Nanobody variants against a Negativicutes amidase

The target is N-acetylmuramoyl-L-alanine amidase from Negativicutes.

Target sequence: MNRRDFIRLSAAVSLGFNLLPLFPLAKAAASPRIEGWEPPIYRRFLQFTEYEKRPGTDRIVIHNTGFPTDKDSTAAEIHEFHQKNNGWAGIGYHYLIRKNGMIEQGRRPGMIGAHAYHYNKTSIGICLAGNFNLGQPTKEQLDSLKLLTAWLCEKYHLDPMKKGVIVGHRDLNDTDCPGDNLYSRLPKIRRYCRDFEH

Starting nanobody, numbered sequentially along the chain: QLQLQESGPGLVKPSETLSLTCTVSGGSINNEDYYWSWIRQPPGKGLEWIGHIVFSGSTNYNPSLKNRVTISVDTSKNQFSLKLSSVTAADTAVYYCARFRLGSILPVSRGQGTLVTVSS

Predicted structure:
């Protein structure tokens, strides 16, 4: 092998390294094998009038905003609404998933929420913006919901297939929340979370 | 077509700061529908997520790295950057920048990757 052939071989090997990860990166990004991965969470400062720590986590409760129209909402808008209209400390949900799939942090996850009467102390509330008796969750919302829920199950050591772990608000209280079109999707969300842990 | 390209020094001394830039062409980095990520692969090991930055400038970092990592965006240059402080030989890896659609952990665009070696 002469010097020119060695340089060409070395360049080809270098380019091979640069091209190799596309498929494995895509697969690994969808898999629990990626070390330390967290979902993309949009955070802005929200002022709460009081804070109370949660003693533990045994449940994830799925909600919709449920306004009379199937509209998008931001965590800041819901925070203001819950303070002014309900007199609450701030947004009652820990996470809000917007129509485009953006995950916004609401109430800090370590704080007791205000989203499921009698169940707030040991649950995480995830709300999807919309009215899912009137419309469908977007693909982006469902994709973000399954990723966020899977990550929370891993973080809090929850079995996603155990009865009562991943539930709709209607399973706990007398309400139509999270709407039929979202509620009917929860079995698939649970199965995704089960398989994500593997 | 949108493209991403990593740039920065390929050799960094222990205890110093690793600094990389991802240049985005064929589209705008200032887009609320996407997240922008740094991921690395140490030799012979699996992929490790470093962190990402969202539209608002909010960052999320791997908890194992969070005290050493800063990700930032420069919209005027259409770039986002990684700084990893106090590096050791364990930080030797191929580093990738990538674009993710909101609601997905599958990249829609990815850089070619750049090897950074931490060595005396």

All structures here are modelled, and the effects on binding are predicted by scoring those models rather than measured.

Round 1 combines E32D in CDR1 with I105V in CDR3 and is predicted to impair binding. In the starting binder, Ile105 rests against target Trp37 and Leu147, while binder Glu32 only grazes target Asn100 and Met102. Shortening the isoleucine may cost hydrophobic contact, but the variant has no reliable pose to confirm that.

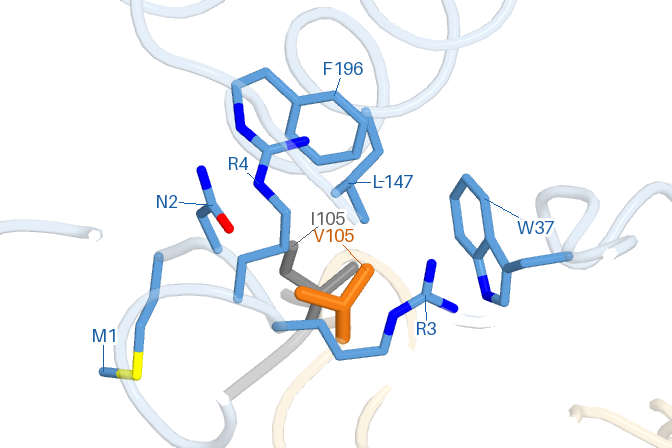
I105V near target Trp37, Leu147 and Phe196, with the old side chain gray, the new one orange and target residues blue. In every panel, a dashed line is a polar contact in that particular model; the text follows the consensus of the predictions, so the two can differ.

Round 2, S104V with P107L in CDR3, is strongly disfavored by the calculation. The original serine and proline only brush target Leu147 and Ala29, respectively, and the variant cannot be placed confidently. Such light contacts explain little, though the loop's shape may depend on these residues.

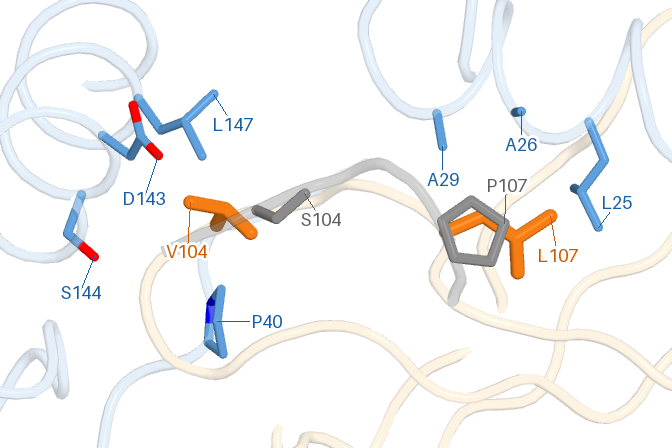
S104V and P107L near target Ala29 and Leu147.

Round 3 makes L102S and G103K in CDR3 and is far inferior by the score. Binder Leu102 lies against target Met102, and the glycine sits beside the target helix carrying Asp143, Ser144 and Leu147. No dependable pose emerges. Lost hydrophobic contact or crowding by lysine could be responsible.

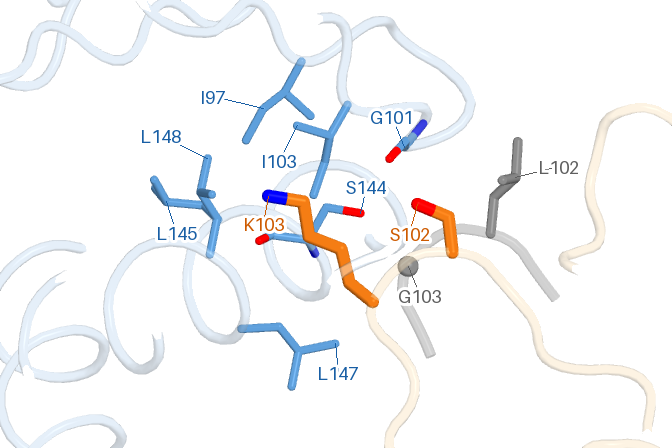
L102S and G103K near target Gly101, Ser144 and Leu147.

Round 4 pairs V54I in CDR2 with I105R and is predicted to improve binding greatly. Where valine skimmed the surface, binder Ile54 presses against target Pro40, Ile41 and Tyr42. Binder Arg105 keeps target Trp37 and Leu147, adds Phe196 and hydrogen-bonds to the Glu197 backbone. Arginine plausibly suits this patch because its long stem can lie along hydrophobic groups while its tip donates hydrogen bonds. The two contributions are not separated, and both edits carry forward.

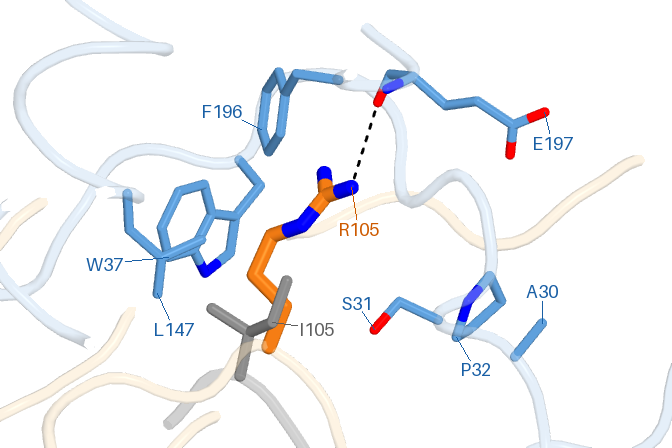
I105R with target Trp37, Leu147, Phe196 and Glu197.

Round 5 tries Y35W in CDR1 with R105K, and the calculation strongly disfavors it against the best design so far. Lysine retains arginine's contacts, and the tryptophan adds target Trp37 to the tyrosine's contact with target Pro40. However, the binder shifts, losing framework packing on target Phe23 and the contact of its Ile54 with target Pro40. Neither edit can be blamed alone.

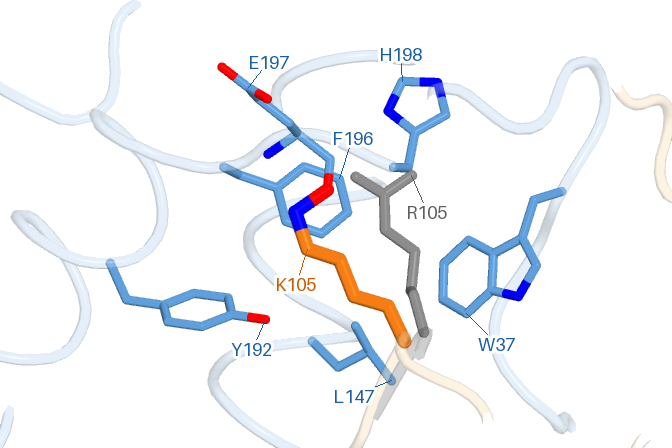
R105K with target Trp37, Phe196 and Glu197.

In round 6, R105W and V108L in CDR3 are predicted to impair binding severely. Tryptophan covers the same hydrophobic patch as arginine but lacks the bond to target Glu197. Binder position 108 loses its faint contact with target Leu25 and Ala26, and framework contacts with target Phe23 also go.

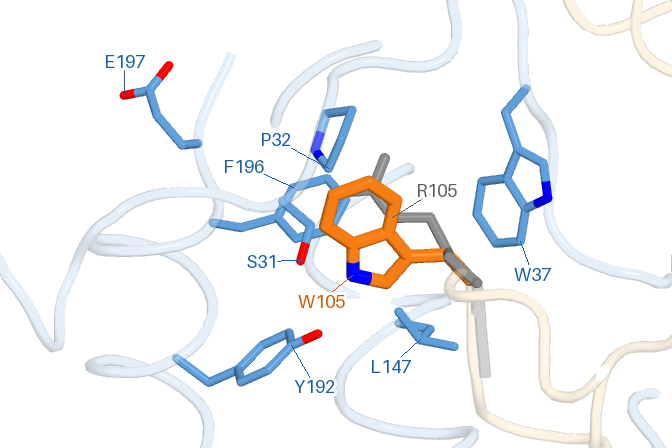
R105W with target Trp37, Leu147 and Phe196.

Round 7 tests R105Y alone, which is inferior by the score. Tyrosine still meets target Trp37, Leu147 and Phe196 but makes no bond to the Glu197 backbone. This suggests that covering the patch is only part of arginine's contribution.

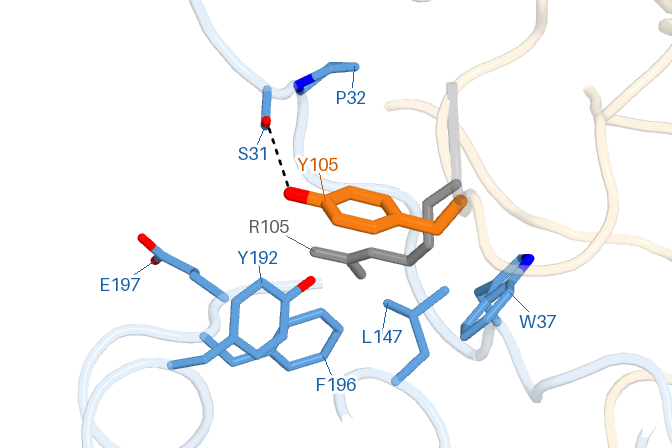
R105Y with target Trp37, Phe196 and Glu197.

Round 8, R105L, is disfavored by the calculation. The shorter, nonpolar leucine keeps target Trp37 and Leu147 but loses Phe196 and Glu197, so reach seems to matter. The binder shifts and forms hydrogen bonds elsewhere, which apparently do not compensate.

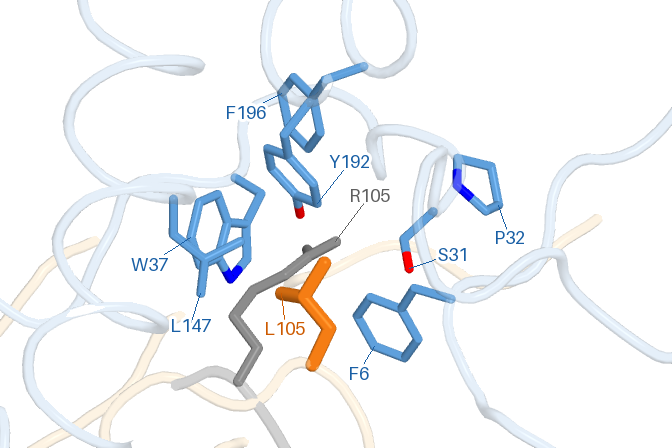
R105L with target Trp37, Leu147 and Phe196.

Round 9 introduces G57E in CDR2 and is predicted to improve binding. Glycine had no consistent contact, whereas glutamate lies against target Tyr42 and hydrogen-bonds to it. Its methylenes and carboxylate are a plausible match for a ring bearing a hydroxyl. The pose also shifts, giving up framework contacts with target Phe23, and the edit is kept.

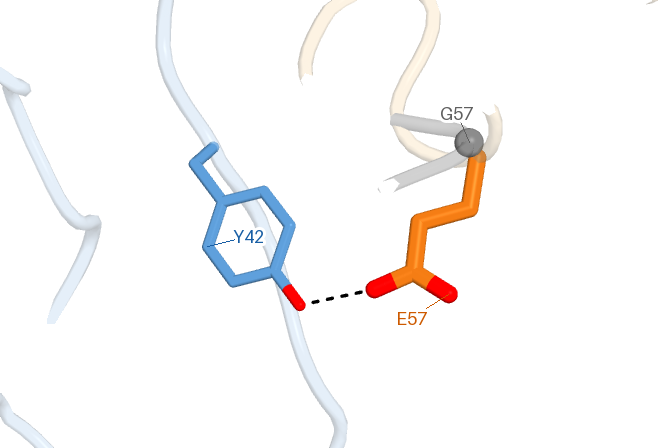
G57E beside target Tyr42.

Round 10, I54V with F55G in CDR2, is superior by the score. The restored valine contacts target Pro40 and Tyr42 but not Ile41, and glycine gives up most of the phenylalanine's contact with target Tyr42. Meanwhile, binder His52 gains a hydrogen bond to the backbone of target Pro39. Less bulk may let the loop settle more comfortably. Both edits join the best design so far.

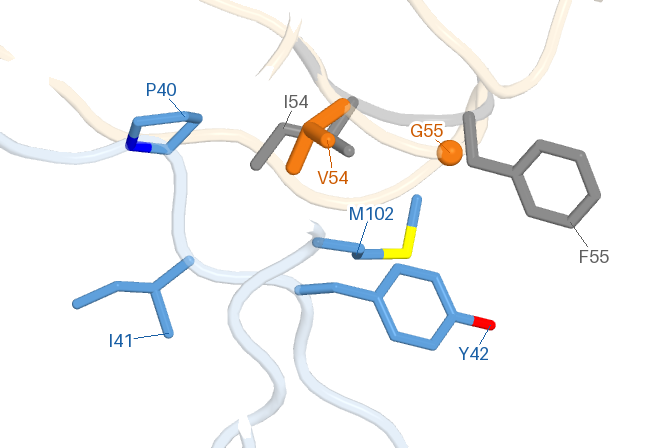
I54V and F55G with target Pro40, Ile41 and Tyr42.

Round 11 combines N60R in CDR2 with P107V in CDR3 and is strongly disfavored by the calculation. Binder Asn60 hydrogen-bonds to target Arg43 and the Ile41 backbone, and arginine trades these for a salt bridge with target Glu38. The binder's His52 bond also disappears, while either residue at 107 only grazes target Ile34. A new charge pair evidently does not guarantee a gain.

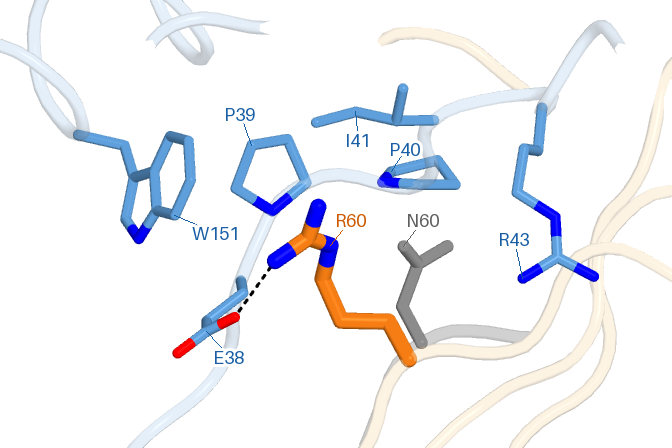
N60R with target Glu38, Ile41 and Arg43.

In round 12, V54E is predicted to impair binding sharply. The valine sits against target Pro40 and Tyr42, and the variant has no trustworthy pose. A likely reason is the cost of burying a charge on a surface that accommodates valine or isoleucine.

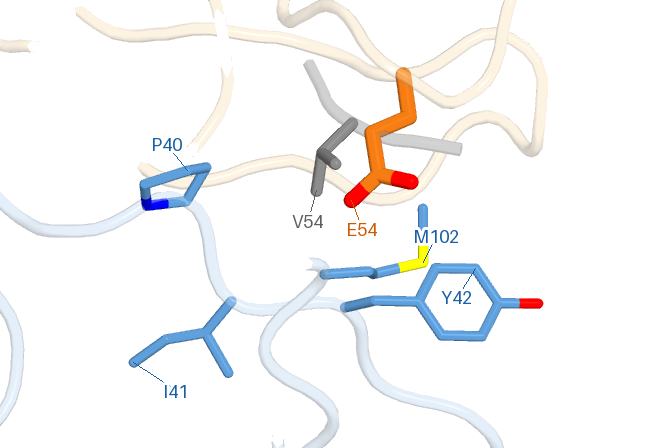
V54E near target Pro40 and Tyr42.

Round 13, E57Y with N60V, is about level by the score and is not kept. Tyrosine preserves packing against target Tyr42 without the hydrogen bond, and valine loses asparagine's bonds to target Ile41 and Arg43. In the shifted pose, binder His52 bonds to the backbone of target Glu38 instead of Pro39, and binder Val54 reaches target Ile41, perhaps offsetting the losses.

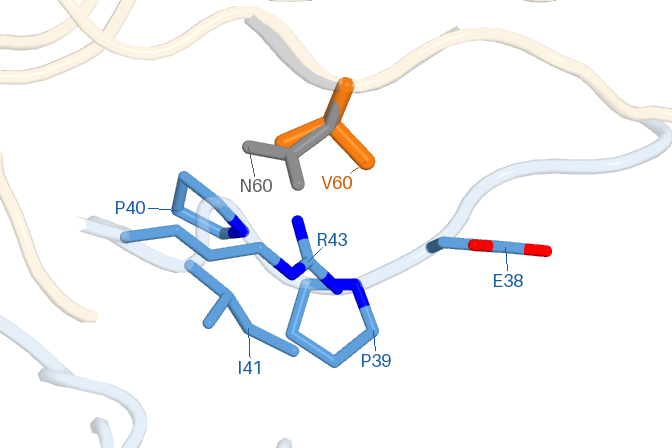
N60V with target Glu38, Ile41 and Arg43.

Round 14 makes S58L and T59W in CDR2 and is inferior by the score. Both original residues hydrogen-bond with target Arg43, and the serine also contacts target Tyr42. Leucine finds no lasting contact, while tryptophan spreads over target Pro40, Ile41, Tyr42 and Met102 as the binder moves. The added packing seems a poor exchange for the original arrangement.

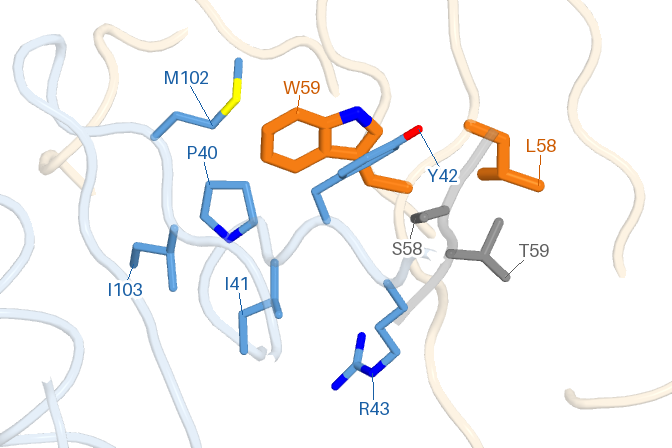
S58L and T59W with target Tyr42, Arg43 and Met102.

Round 15 pairs N60F with Y61W in CDR2, and the calculation disfavors it. Phenylalanine touches target Ile41 and Arg43 but cannot reproduce asparagine's hydrogen bonds, and tryptophan loses tyrosine's slight contact with target Glu38. The pose shifts, possibly because of the extra bulk, and binder Tyr35 loses its hydrogen bond to target Trp37.

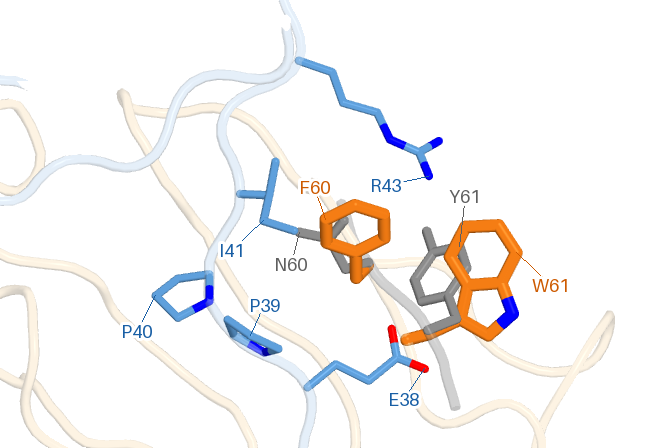
N60F and Y61W with target Glu38, Ile41 and Arg43.

In round 16, F100M in CDR3 is predicted to leave binding essentially unchanged. Methionine loses the phenylalanine's contact with target Ile34, but binder Pro107 settles against that residue in a shifted pose and may compensate. The phenylalanine stays.

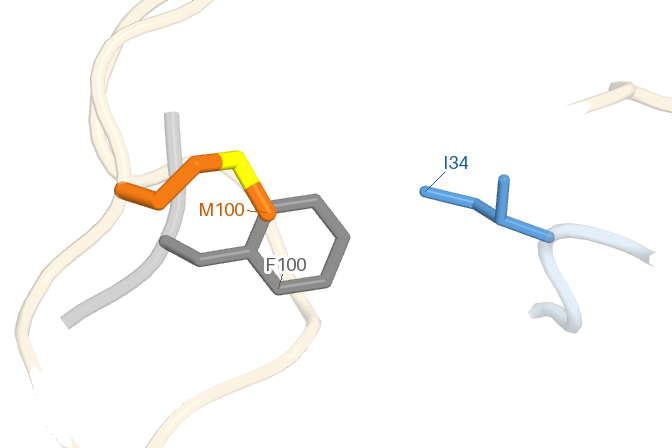
F100M near target Ile34.

Round 17, S58Y, is predicted to impair binding. Tyrosine contacts target Tyr42, Arg43 and Arg44 but loses serine's bond to the Arg43 backbone. Binder Glu57 also lets go of target Tyr42, and binder His52 loses its bond to target Pro39, suggesting that the ring disturbs its neighbors.

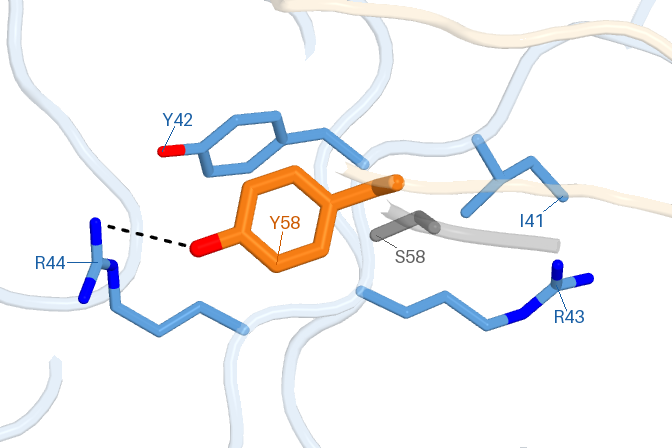
S58Y with target Tyr42, Arg43 and Arg44.

The best design overall comes from round 10. It differs from the start by F55G, G57E and I105R, is far superior to it by the score, and has a confidently predicted interface.

Final sequence: QLQLQESGPGLVKPSETLSLTCTVSGGSINNEDYYWSWIRQPPGKGLEWIGHIVGSESTNYNPSLKNRVTISVDTSKNQFSLKLSSVTAADTAVYYCARFRLGSRLPVSRGQGTLVTVSS

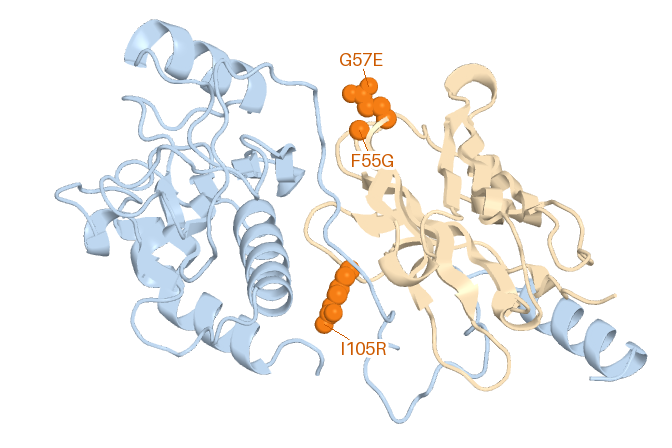
The final complex, with the target pale blue, the binder pale orange and the side chains that differ from the start as orange spheres.

The predictions favor a binder that follows the target closely from Ile34 to Arg43. Binder framework residues Leu47 and Trp49 pack along this stretch and pair their backbones with target Glu35, while binder Tyr35 engages target Trp37 and Pro40. In CDR2, the favored combination is histidine at 52, a compact hydrophobic residue at 54 beside glycine at 55, glutamate at 57 against target Tyr42, and small hydrogen-bonding residues at 58 to 60, although valine at 60 is tolerated alongside E57Y.

In CDR3, the predictions favor keeping Leu102 and Gly103 and placing arginine at 105 against target Trp37, Leu147 and Phe196. That packing persists in the final model, though the bond to target Glu197 does not. They argue against glutamate at binder position 54, tyrosine at 58, and tyrosine or leucine at 105. Bulky residues at 59 to 61 also look unfavorable, though that evidence comes only from paired edits.